# Reading a minibinder's interface with an S4 domain protein

The starting design is a 93-residue helical minibinder that rests mainly its first and fourth helices against its target, an RNA-binding S4 domain-containing protein from Campylobacterota. All structures and binding changes here come from computational prediction, not measurement.

Target sequence: MRIDKFLNAVNITKRRTIAQDMIDNKVIKIAGIPVKASRNVKVGDIIEIAYLEKSRFFEVLQIPSQKTIKKEESPLYYKEIQKPN

Starting design: SFPDDVEYAFNILDPFYDDDKILSRLASIFSEKQLKKVQKKVRKEVNKLIKKEKKPRTRRLMIQLRQMILNRYKRDFKRLMAARAGGGGNQNQ

Structure prediction before any mutation:
């Protein structure tokens, strides 16, 4: 599953276009490297969203098979973590 | 909380994501000059919303979002103008 689709499907972003804009502006990173739009998400990936104020980090727990997940089920697919150091 | 501030900032600017293909739809009837004017209008409207926001952290988040929105409009505009030039059909008149 592409990372922009994943971020929207698990409700990290309200719209897929928001995730696409973040990618285009190098706001989405994995292992400190801005992701390409073609990047497929894998279980165990740590996704960084680099907001100006501070970054948020999300560990991927599961890849959804559906296009959109209920907000209450989001914790099955990711957990928010502190900076991984 | 910071997650709540992020959600709030996106909710304020959500109308600028309602039609992510607006320039493509307008390109069938608008000139290059009119499409540039749309971009200027979007910037002014977002700036009005930023000026209303009193919480500094939320305002900074909205400024980051503004840059992302404007970059998308600029990218889409460039793509449309390249397609007109490369596609052979210039329909400005």
């Amino acid at each position: 599953m592409r990372i922009d689709k994943f971020l929207n499907a698990v409700n990290i972003t309200k719209r897929r276009t928001i995730a696409q804009d973040m990618i285009d502006n190098k706001v989405i990173k994995i292992a400190g490297i801005p992701v390409k739009a073609s990047r497929n998400v894998k279980v165990g990936d740590i996704i960084e969203i680099a907001y100006l104020e501070k970054s948020r980090f999300f560990e991927v727990l599961q890849i959804p098979s559906q296009k959109t997940i209920k907000k209450e089920e989001s914790p099955l697919y990711y957990k928010e973590i502190q900076k991984p150091n | 909380s910071f997650p709540d501030d992020v959600e709030y900032a996106f909710n304020i600017l959500d109308p600028f994501y309602d039609d992510d293909k607006i320039l493509s739809r307008l390109a069938s009837i608008f000139s290059e000059k009119q499409l540039k004017k749309v971009q200027k209008k979007v910037r002014k409207e977002v700036n009005k919303l930023i000026k209303k926001e009193k919480k500094p952290r939320t305002r900074r988040l909205m400024i980051q979002l503004r840059q992302m929105i404007l970059n998308r409009y600029k990218r889409d505009f460039k793509r449309l103008m390249a397609a007109r030039a490369g596609g052979g059909g210039n329909q400005n008149q």

Each design alters the parent sequence, the best so far. Residues belong to the binder unless assigned to the target.

## The helix 1 edge and charged rim

Tyr17 lies against target Arg15, Thr17 and Ile18 and hydrogen-bonds to target Asp21; Ile29 makes no steady contact. Does changing tyrosine 17 to phenylalanine and isoleucine 29 to valine improve predicted binding, or is it a liability?

Result: It greatly improves predicted binding, and both substitutions carry forward. Phe17 touches only target Ile18, Val29 stays off the interface, and helix 4 contacts rearrange around target Leu52. A nonpolar ring may suit the target's isoleucine, though either substitution could be responsible.

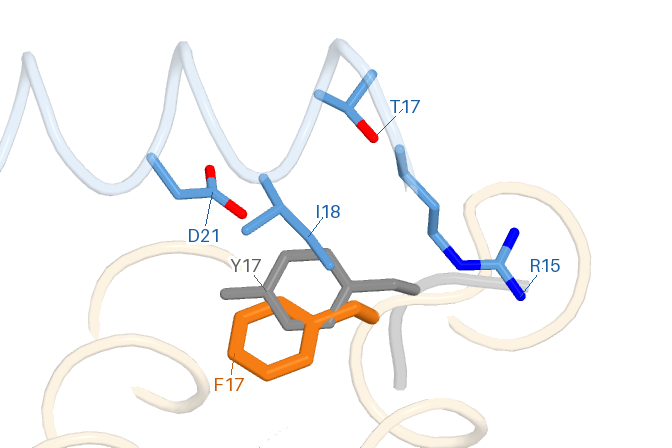
Tyrosine 17 (gray) to phenylalanine (orange), with target Arg15, Thr17, Ile18 and Asp21 in blue. These views use one predicted model apiece and draw its polar contacts as dashes; some don't hold up in repeat predictions, and the text doesn't count them.

Asp5 has no steady partner, while Arg57 touches target Leu52 near the positive target Lys54. With aspartate 5 to leucine and arginine 57 to leucine, is modelled binding stronger or weaker than the parent sequence's?

Result: Much weaker in the model, with no reliable placement. Two new leucines may be poorly suited to these polar positions.

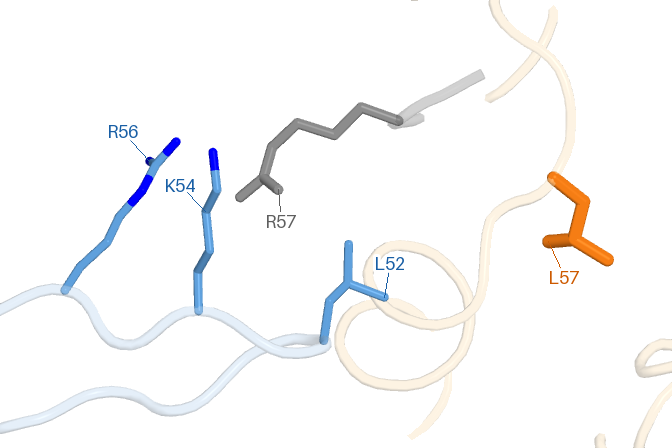
Arginine 57 to leucine, overlaid on the parent's pose beside target Leu52, Lys54 and Arg56.

Phe2 grazes target Ile12 and Glu80, and Asp14 forms salt bridges with target Lys14 and Arg15. In which direction do phenylalanine 2 to leucine and aspartate 14 to asparagine push predicted binding?

Result: Sharply downward in the prediction, leaving the pose uncertain. Neutral asparagine cannot form salt bridges, a plausible cause, although losing the ring may contribute.

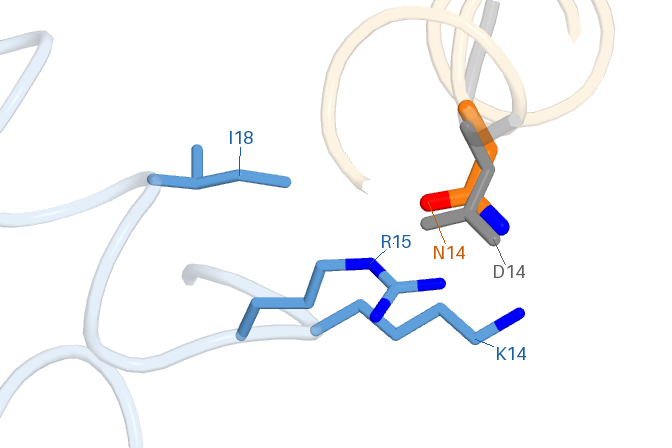
Aspartate 14 to asparagine, overlaid on the parent's pose beside target Lys14, Arg15 and Ile18.

Asp18 brushes target Arg15; Arg60 touches target Leu52 and pairs with target Glu53. Are aspartate 18 to lysine and arginine 60 to glutamate likely to strengthen binding?

Result: No, they are predicted to weaken it greatly. No dependable complex emerges, perhaps because both reversals bring like charges together.

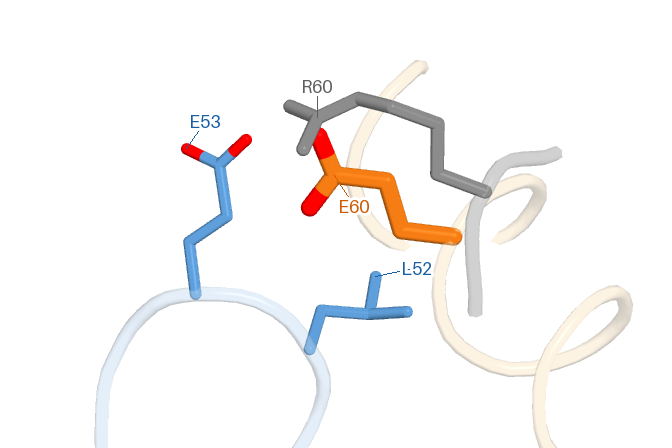
Arginine 60 to glutamate, with target Leu52 and Glu53.

Asn11 and Asp18 lightly touch target Lys14 and Arg15, respectively. Does changing asparagine 11 to arginine and aspartate 18 to arginine improve computed binding, or is it a liability?

Result: It is a large computed liability, with uncertain docking. This positive target patch probably repels the added arginines.

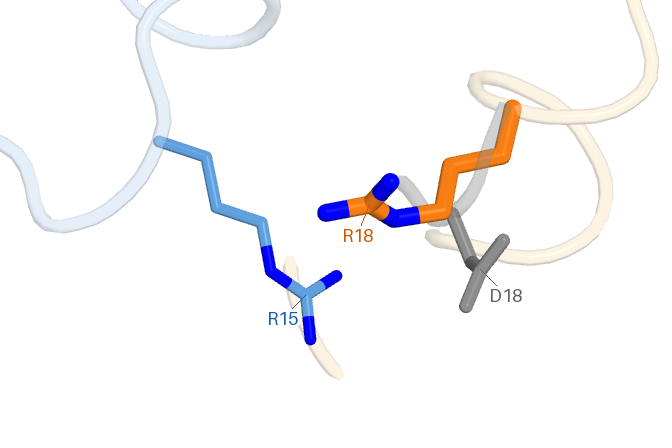
Aspartate 18 to arginine, with target Arg15.

Asp4 grazes target Arg56, while Arg75 forms salt bridges with target Asp21 and Asp24. Do aspartate 4 to glutamate and arginine 75 to threonine give a stronger or weaker predicted binder?

Result: A far weaker predicted binder, without a settled pose. Threonine lacks arginine's reach and charge, which may matter more than lengthening the acid.

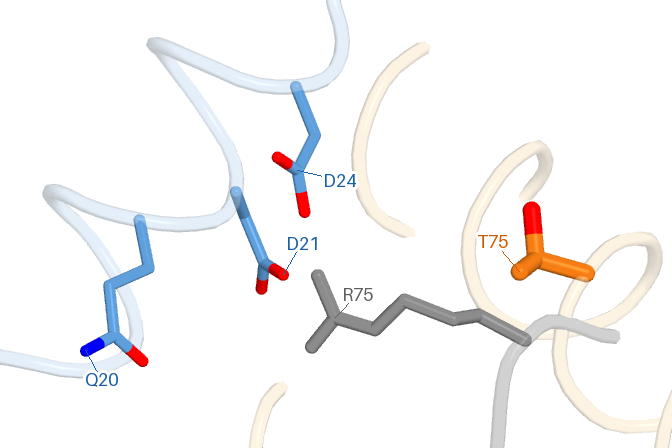
Arginine 75 to threonine, with target Gln20, Asp21 and Asp24.

## The central face and its surroundings

Val6 rests on target Tyr51, and Met68 lies across target Asp21, Met22 and Asn25. In which direction do valine 6 to leucine and methionine 68 to glutamine push modelled binding?

Result: Steeply downward in the model, which cannot place the binder reliably. Added bulk at position 6 or polarity at 68 could disturb packing.

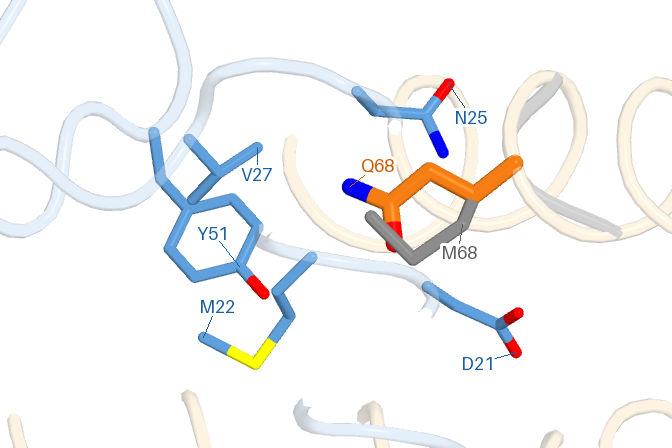
Methionine 68 to glutamine, overlaid on the parent's pose beside target Asp21, Met22 and Asn25.

Glu7 just reaches target Lys71, and Lys21 makes no steady contact. Are glutamate 7 to aspartate and lysine 21 to phenylalanine likely to strengthen binding?

Result: Yes, the predicted gain is large, and both join the parent sequence. Asp7 grazes target Arg56 and Phe21 stays off the interface. Phe2 gains packing against target Tyr51 and Lys54, while helix 4 loses some against target Leu52. The benefit may be indirect, and neither substitution can be credited alone.

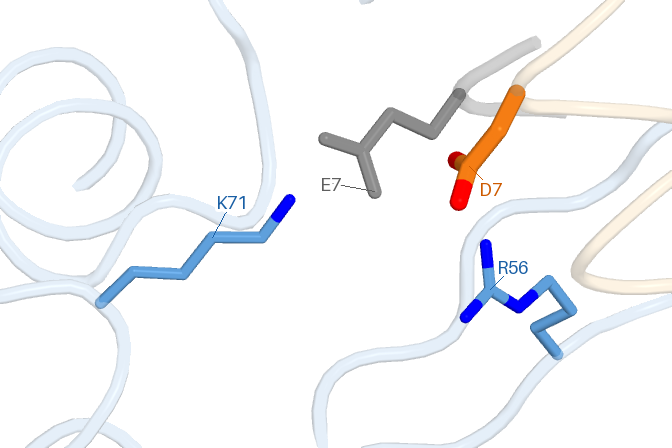
Glutamate 7 to aspartate, with target Arg56 and Lys71.

Met81, on helix 4, has no steady target partner. Does methionine 81 to glutamine improve predicted binding, or is it a liability?

Result: It is a major predicted liability. Gln81 also lacks a partner, but contacts shift elsewhere: Phe10, for example, leaves target Met22. Local contacts do not explain the drop; methionine may support the binder's fold.

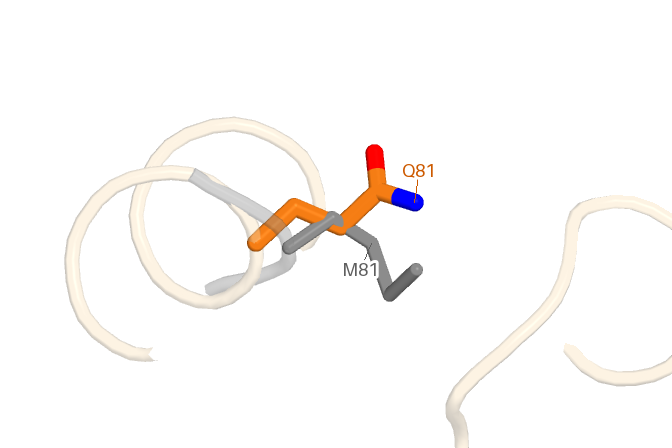
Methionine 81 to glutamine, with no target residue nearby.

Met68 still spans target Asp21, Met22 and Asn25. With methionine 68 to valine alone, is computed binding stronger or weaker than the parent sequence's?

Result: Much weaker as computed, with no trustworthy pose. The site seems to need both length, which valine lacks, and nonpolar character, which the earlier glutamine lacks.

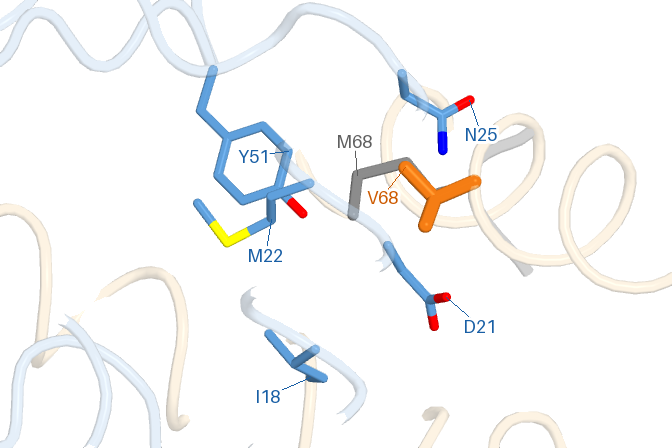
Methionine 68 to valine, with target Asp21, Met22 and Asn25.

Pro3 contacts target Arg56, and Leu61 contacts target Tyr51. In which direction do proline 3 to glutamine and leucine 61 to glutamine push predicted binding?

Result: Far downward in the prediction, with the arrangement unresolved. Losing nonpolar packing against the target's tyrosine is plausible as a cause, but is not isolated.

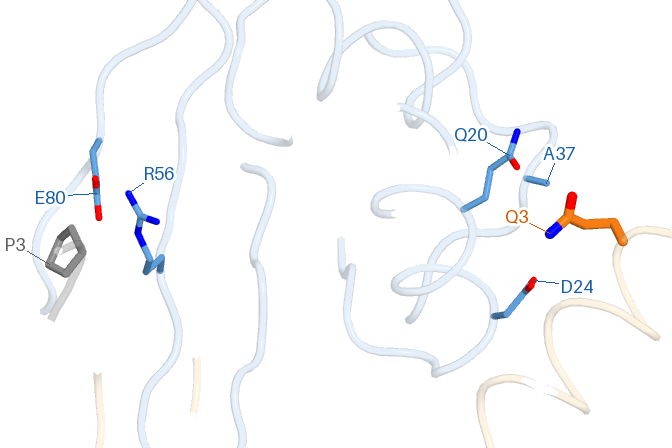
Proline 3 to glutamine, overlaid on the parent's pose with target residues including Arg56 and Glu80.

Pro3 meets target Arg56 near the start of helix 1. Is proline 3 to lysine alone likely to strengthen binding?

Result: Yes, predicted binding improves, and the substitution is kept. Lys3 still lies against target Arg56, while Arg75 loses packing against target Asp24 but retains the salt bridge. The contacts do not explain the gain.

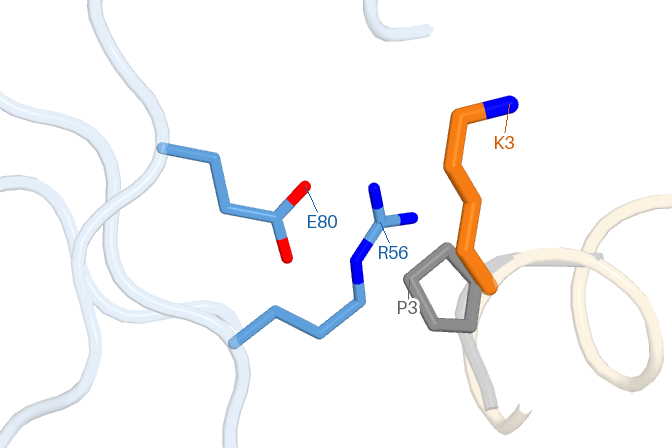
Proline 3 to lysine, with target Arg56 and Glu80.

## The loops and supporting positions

Asp18 now forms a salt bridge with target Arg15; Ile63 makes no steady contact. Does changing aspartate 18 to asparagine and isoleucine 63 to lysine improve modelled binding, or is it a liability?

Result: It is a severe liability in the model. Neither new residue holds a target contact. The lost salt bridge may be responsible, or Lys63 may unsettle the fold.

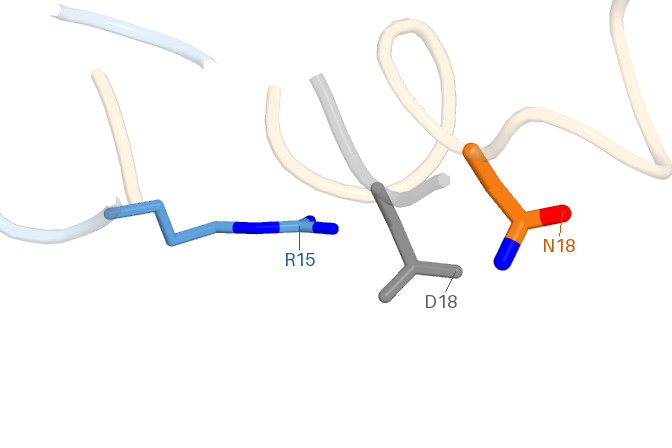
Aspartate 18 to asparagine, with target Arg15.

Loop residues Val29 and Phe30 lie off the interface. Do valine 29 to alanine and phenylalanine 30 to tyrosine give a stronger or weaker predicted binder?

Result: Neither; it is predicted to be about on par with the parent sequence, which stays. Both new residues remain off the interface, probably explaining the tolerance.

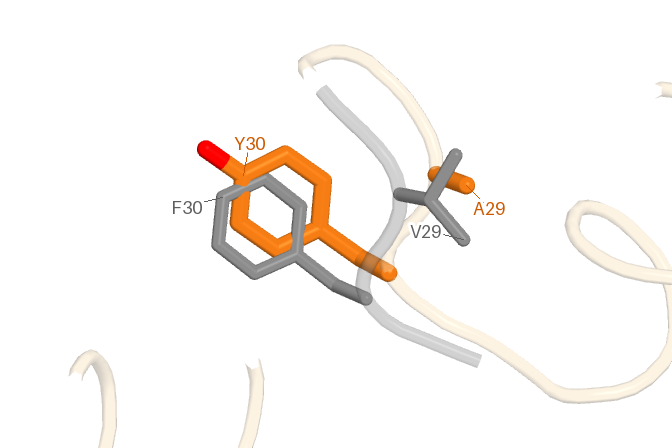
Valine 29 to alanine and phenylalanine 30 to tyrosine, with no target residue nearby.

## The contact faces of helices 1 and 4

Val6 and Leu61 both press against target Tyr51. In which direction do valine 6 to isoleucine and leucine 61 to lysine push computed binding?

Result: Strongly downward as computed, without a reliable complex. A charge or extra bulk beside the target's ring may spoil the fit.

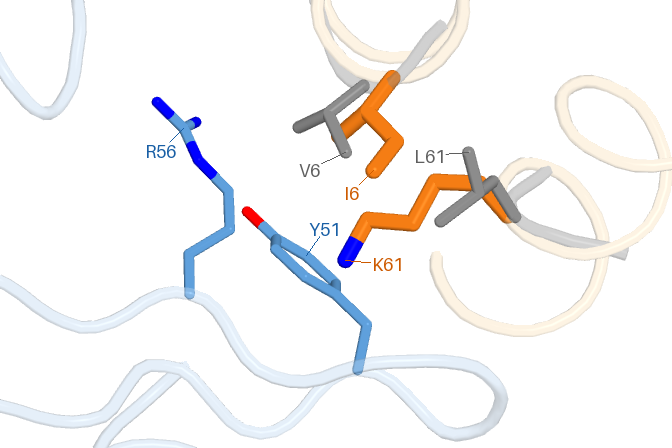
Valine 6 to isoleucine and leucine 61 to lysine, overlaid on the parent's pose beside target Tyr51 and Arg56.

Asn71 hydrogen-bonds to target Asn25. Is asparagine 71 to tyrosine likely to strengthen binding?

Result: No, expected binding falls steeply and the pose becomes uncertain. Tyrosine is probably too large to reproduce this close polar contact.

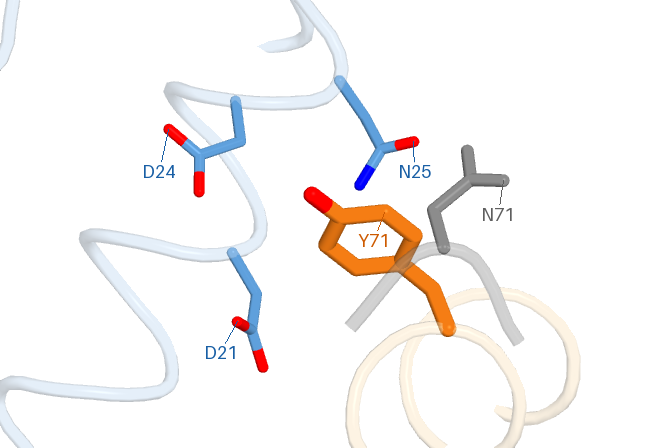
Asparagine 71 to tyrosine, with target Asp21, Asp24 and Asn25.

Phe10 touches target Ile18, Met22 and Tyr51, while Asn71 bonds to target Asn25. Does changing phenylalanine 10 to leucine and asparagine 71 to serine improve predicted binding, or is it a liability?

Result: It is a large predicted liability. Ser71 keeps the hydrogen bond, but Leu10 reaches only target Ile18. That suggests lost aromatic packing is costly, without clearing serine.

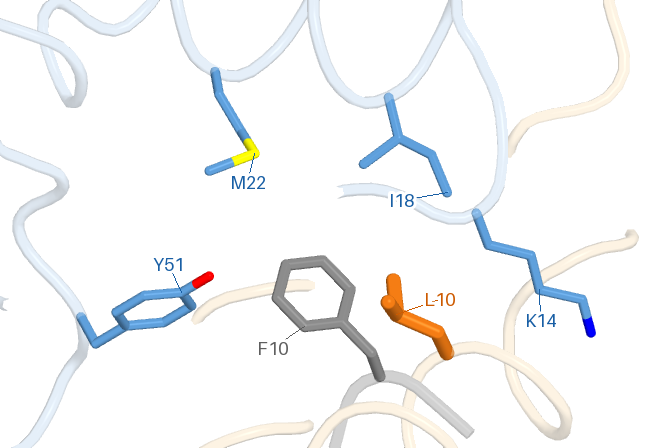
Phenylalanine 10 to leucine, with target Lys14, Ile18, Met22 and Tyr51.

Val6 meets target Tyr51; Arg72 lies against target Asp21 in a salt bridge. With valine 6 to leucine and arginine 72 to lysine, is modelled binding stronger or weaker?

Result: Far weaker in the model, with no firm placement. Charge is preserved, so shape or hydrogen-bonding geometry probably matters at one or both positions.

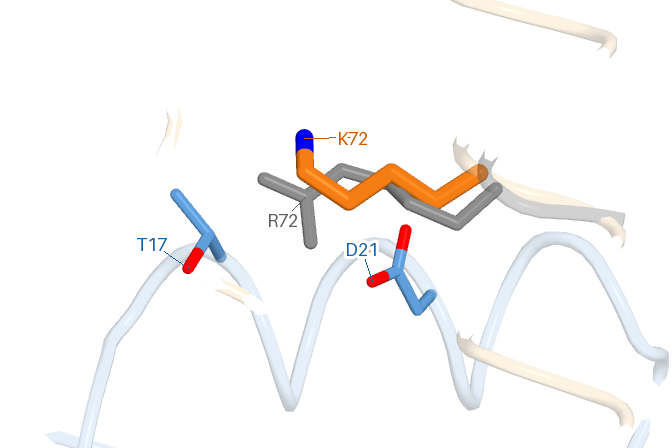
Arginine 72 to lysine, with target Thr17 and Asp21.

Gln64 lies against target Tyr51 and Leu52, hydrogen-bonding to the latter's backbone. In which direction does glutamine 64 to valine push predicted binding?

Result: Sharply downward in the prediction, leaving docking unresolved. Valine's short side chain cannot make that hydrogen bond, which likely anchors helix 4.

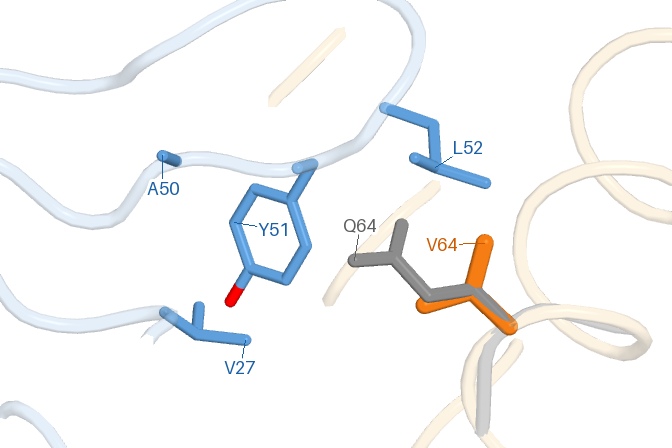
Glutamine 64 to valine, overlaid on the parent's pose beside target Ala50, Tyr51 and Leu52.

## The whole interface

The best design is predicted to bind far better than the start, with a confidently modelled interface. Its substitutions leave Lys3, Asp7, Phe17, Phe21 and Val29.

Final sequence: SFKDDVDYAFNILDPFFDDDFILSRLASVFSEKQLKKVQKKVRKEVNKLIKKEKKPRTRRLMIQLRQMILNRYKRDFKRLMAARAGGGGNQNQ

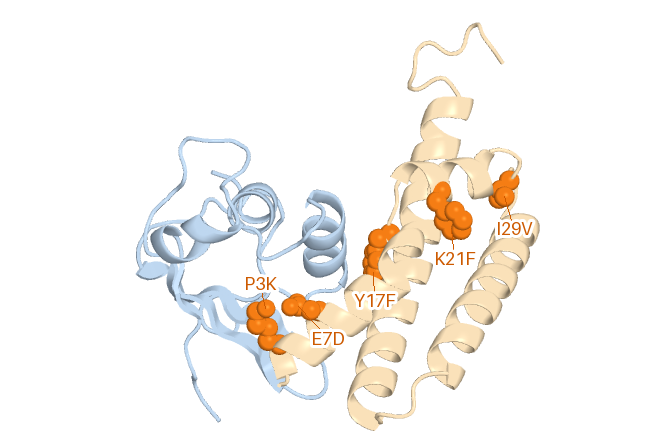
The final complex, with the target pale blue, the binder pale orange and side chains differing from the start as orange spheres.

The predictions favor a closely fitted nonpolar center: Phe2, Val6 and Leu61 against target Tyr51, aromatic Phe10 spanning target Ile18, Met22 and Tyr51, Phe17 on target Ile18, and the long Met68 over target Met22. Beside these, they favor Gln64 bonding to the target backbone and a compact polar residue such as Asn71 facing target Asn25.

Around the rim, they favor complementary charges: Asp14 and Asp18 toward the target's Lys14 and Arg15 patch, Arg60 toward target Glu53, and Arg72 and Arg75 toward the target's Asp21 and Asp24 patch. Lysine is preferred over proline at position 3.

They disfavor designs that remove or reverse those paired charges, or that resize or add polarity to the center, although much of that evidence comes from double substitutions. Positions off the interface also need care, since replacing Met81 with glutamine alone carries a large predicted cost.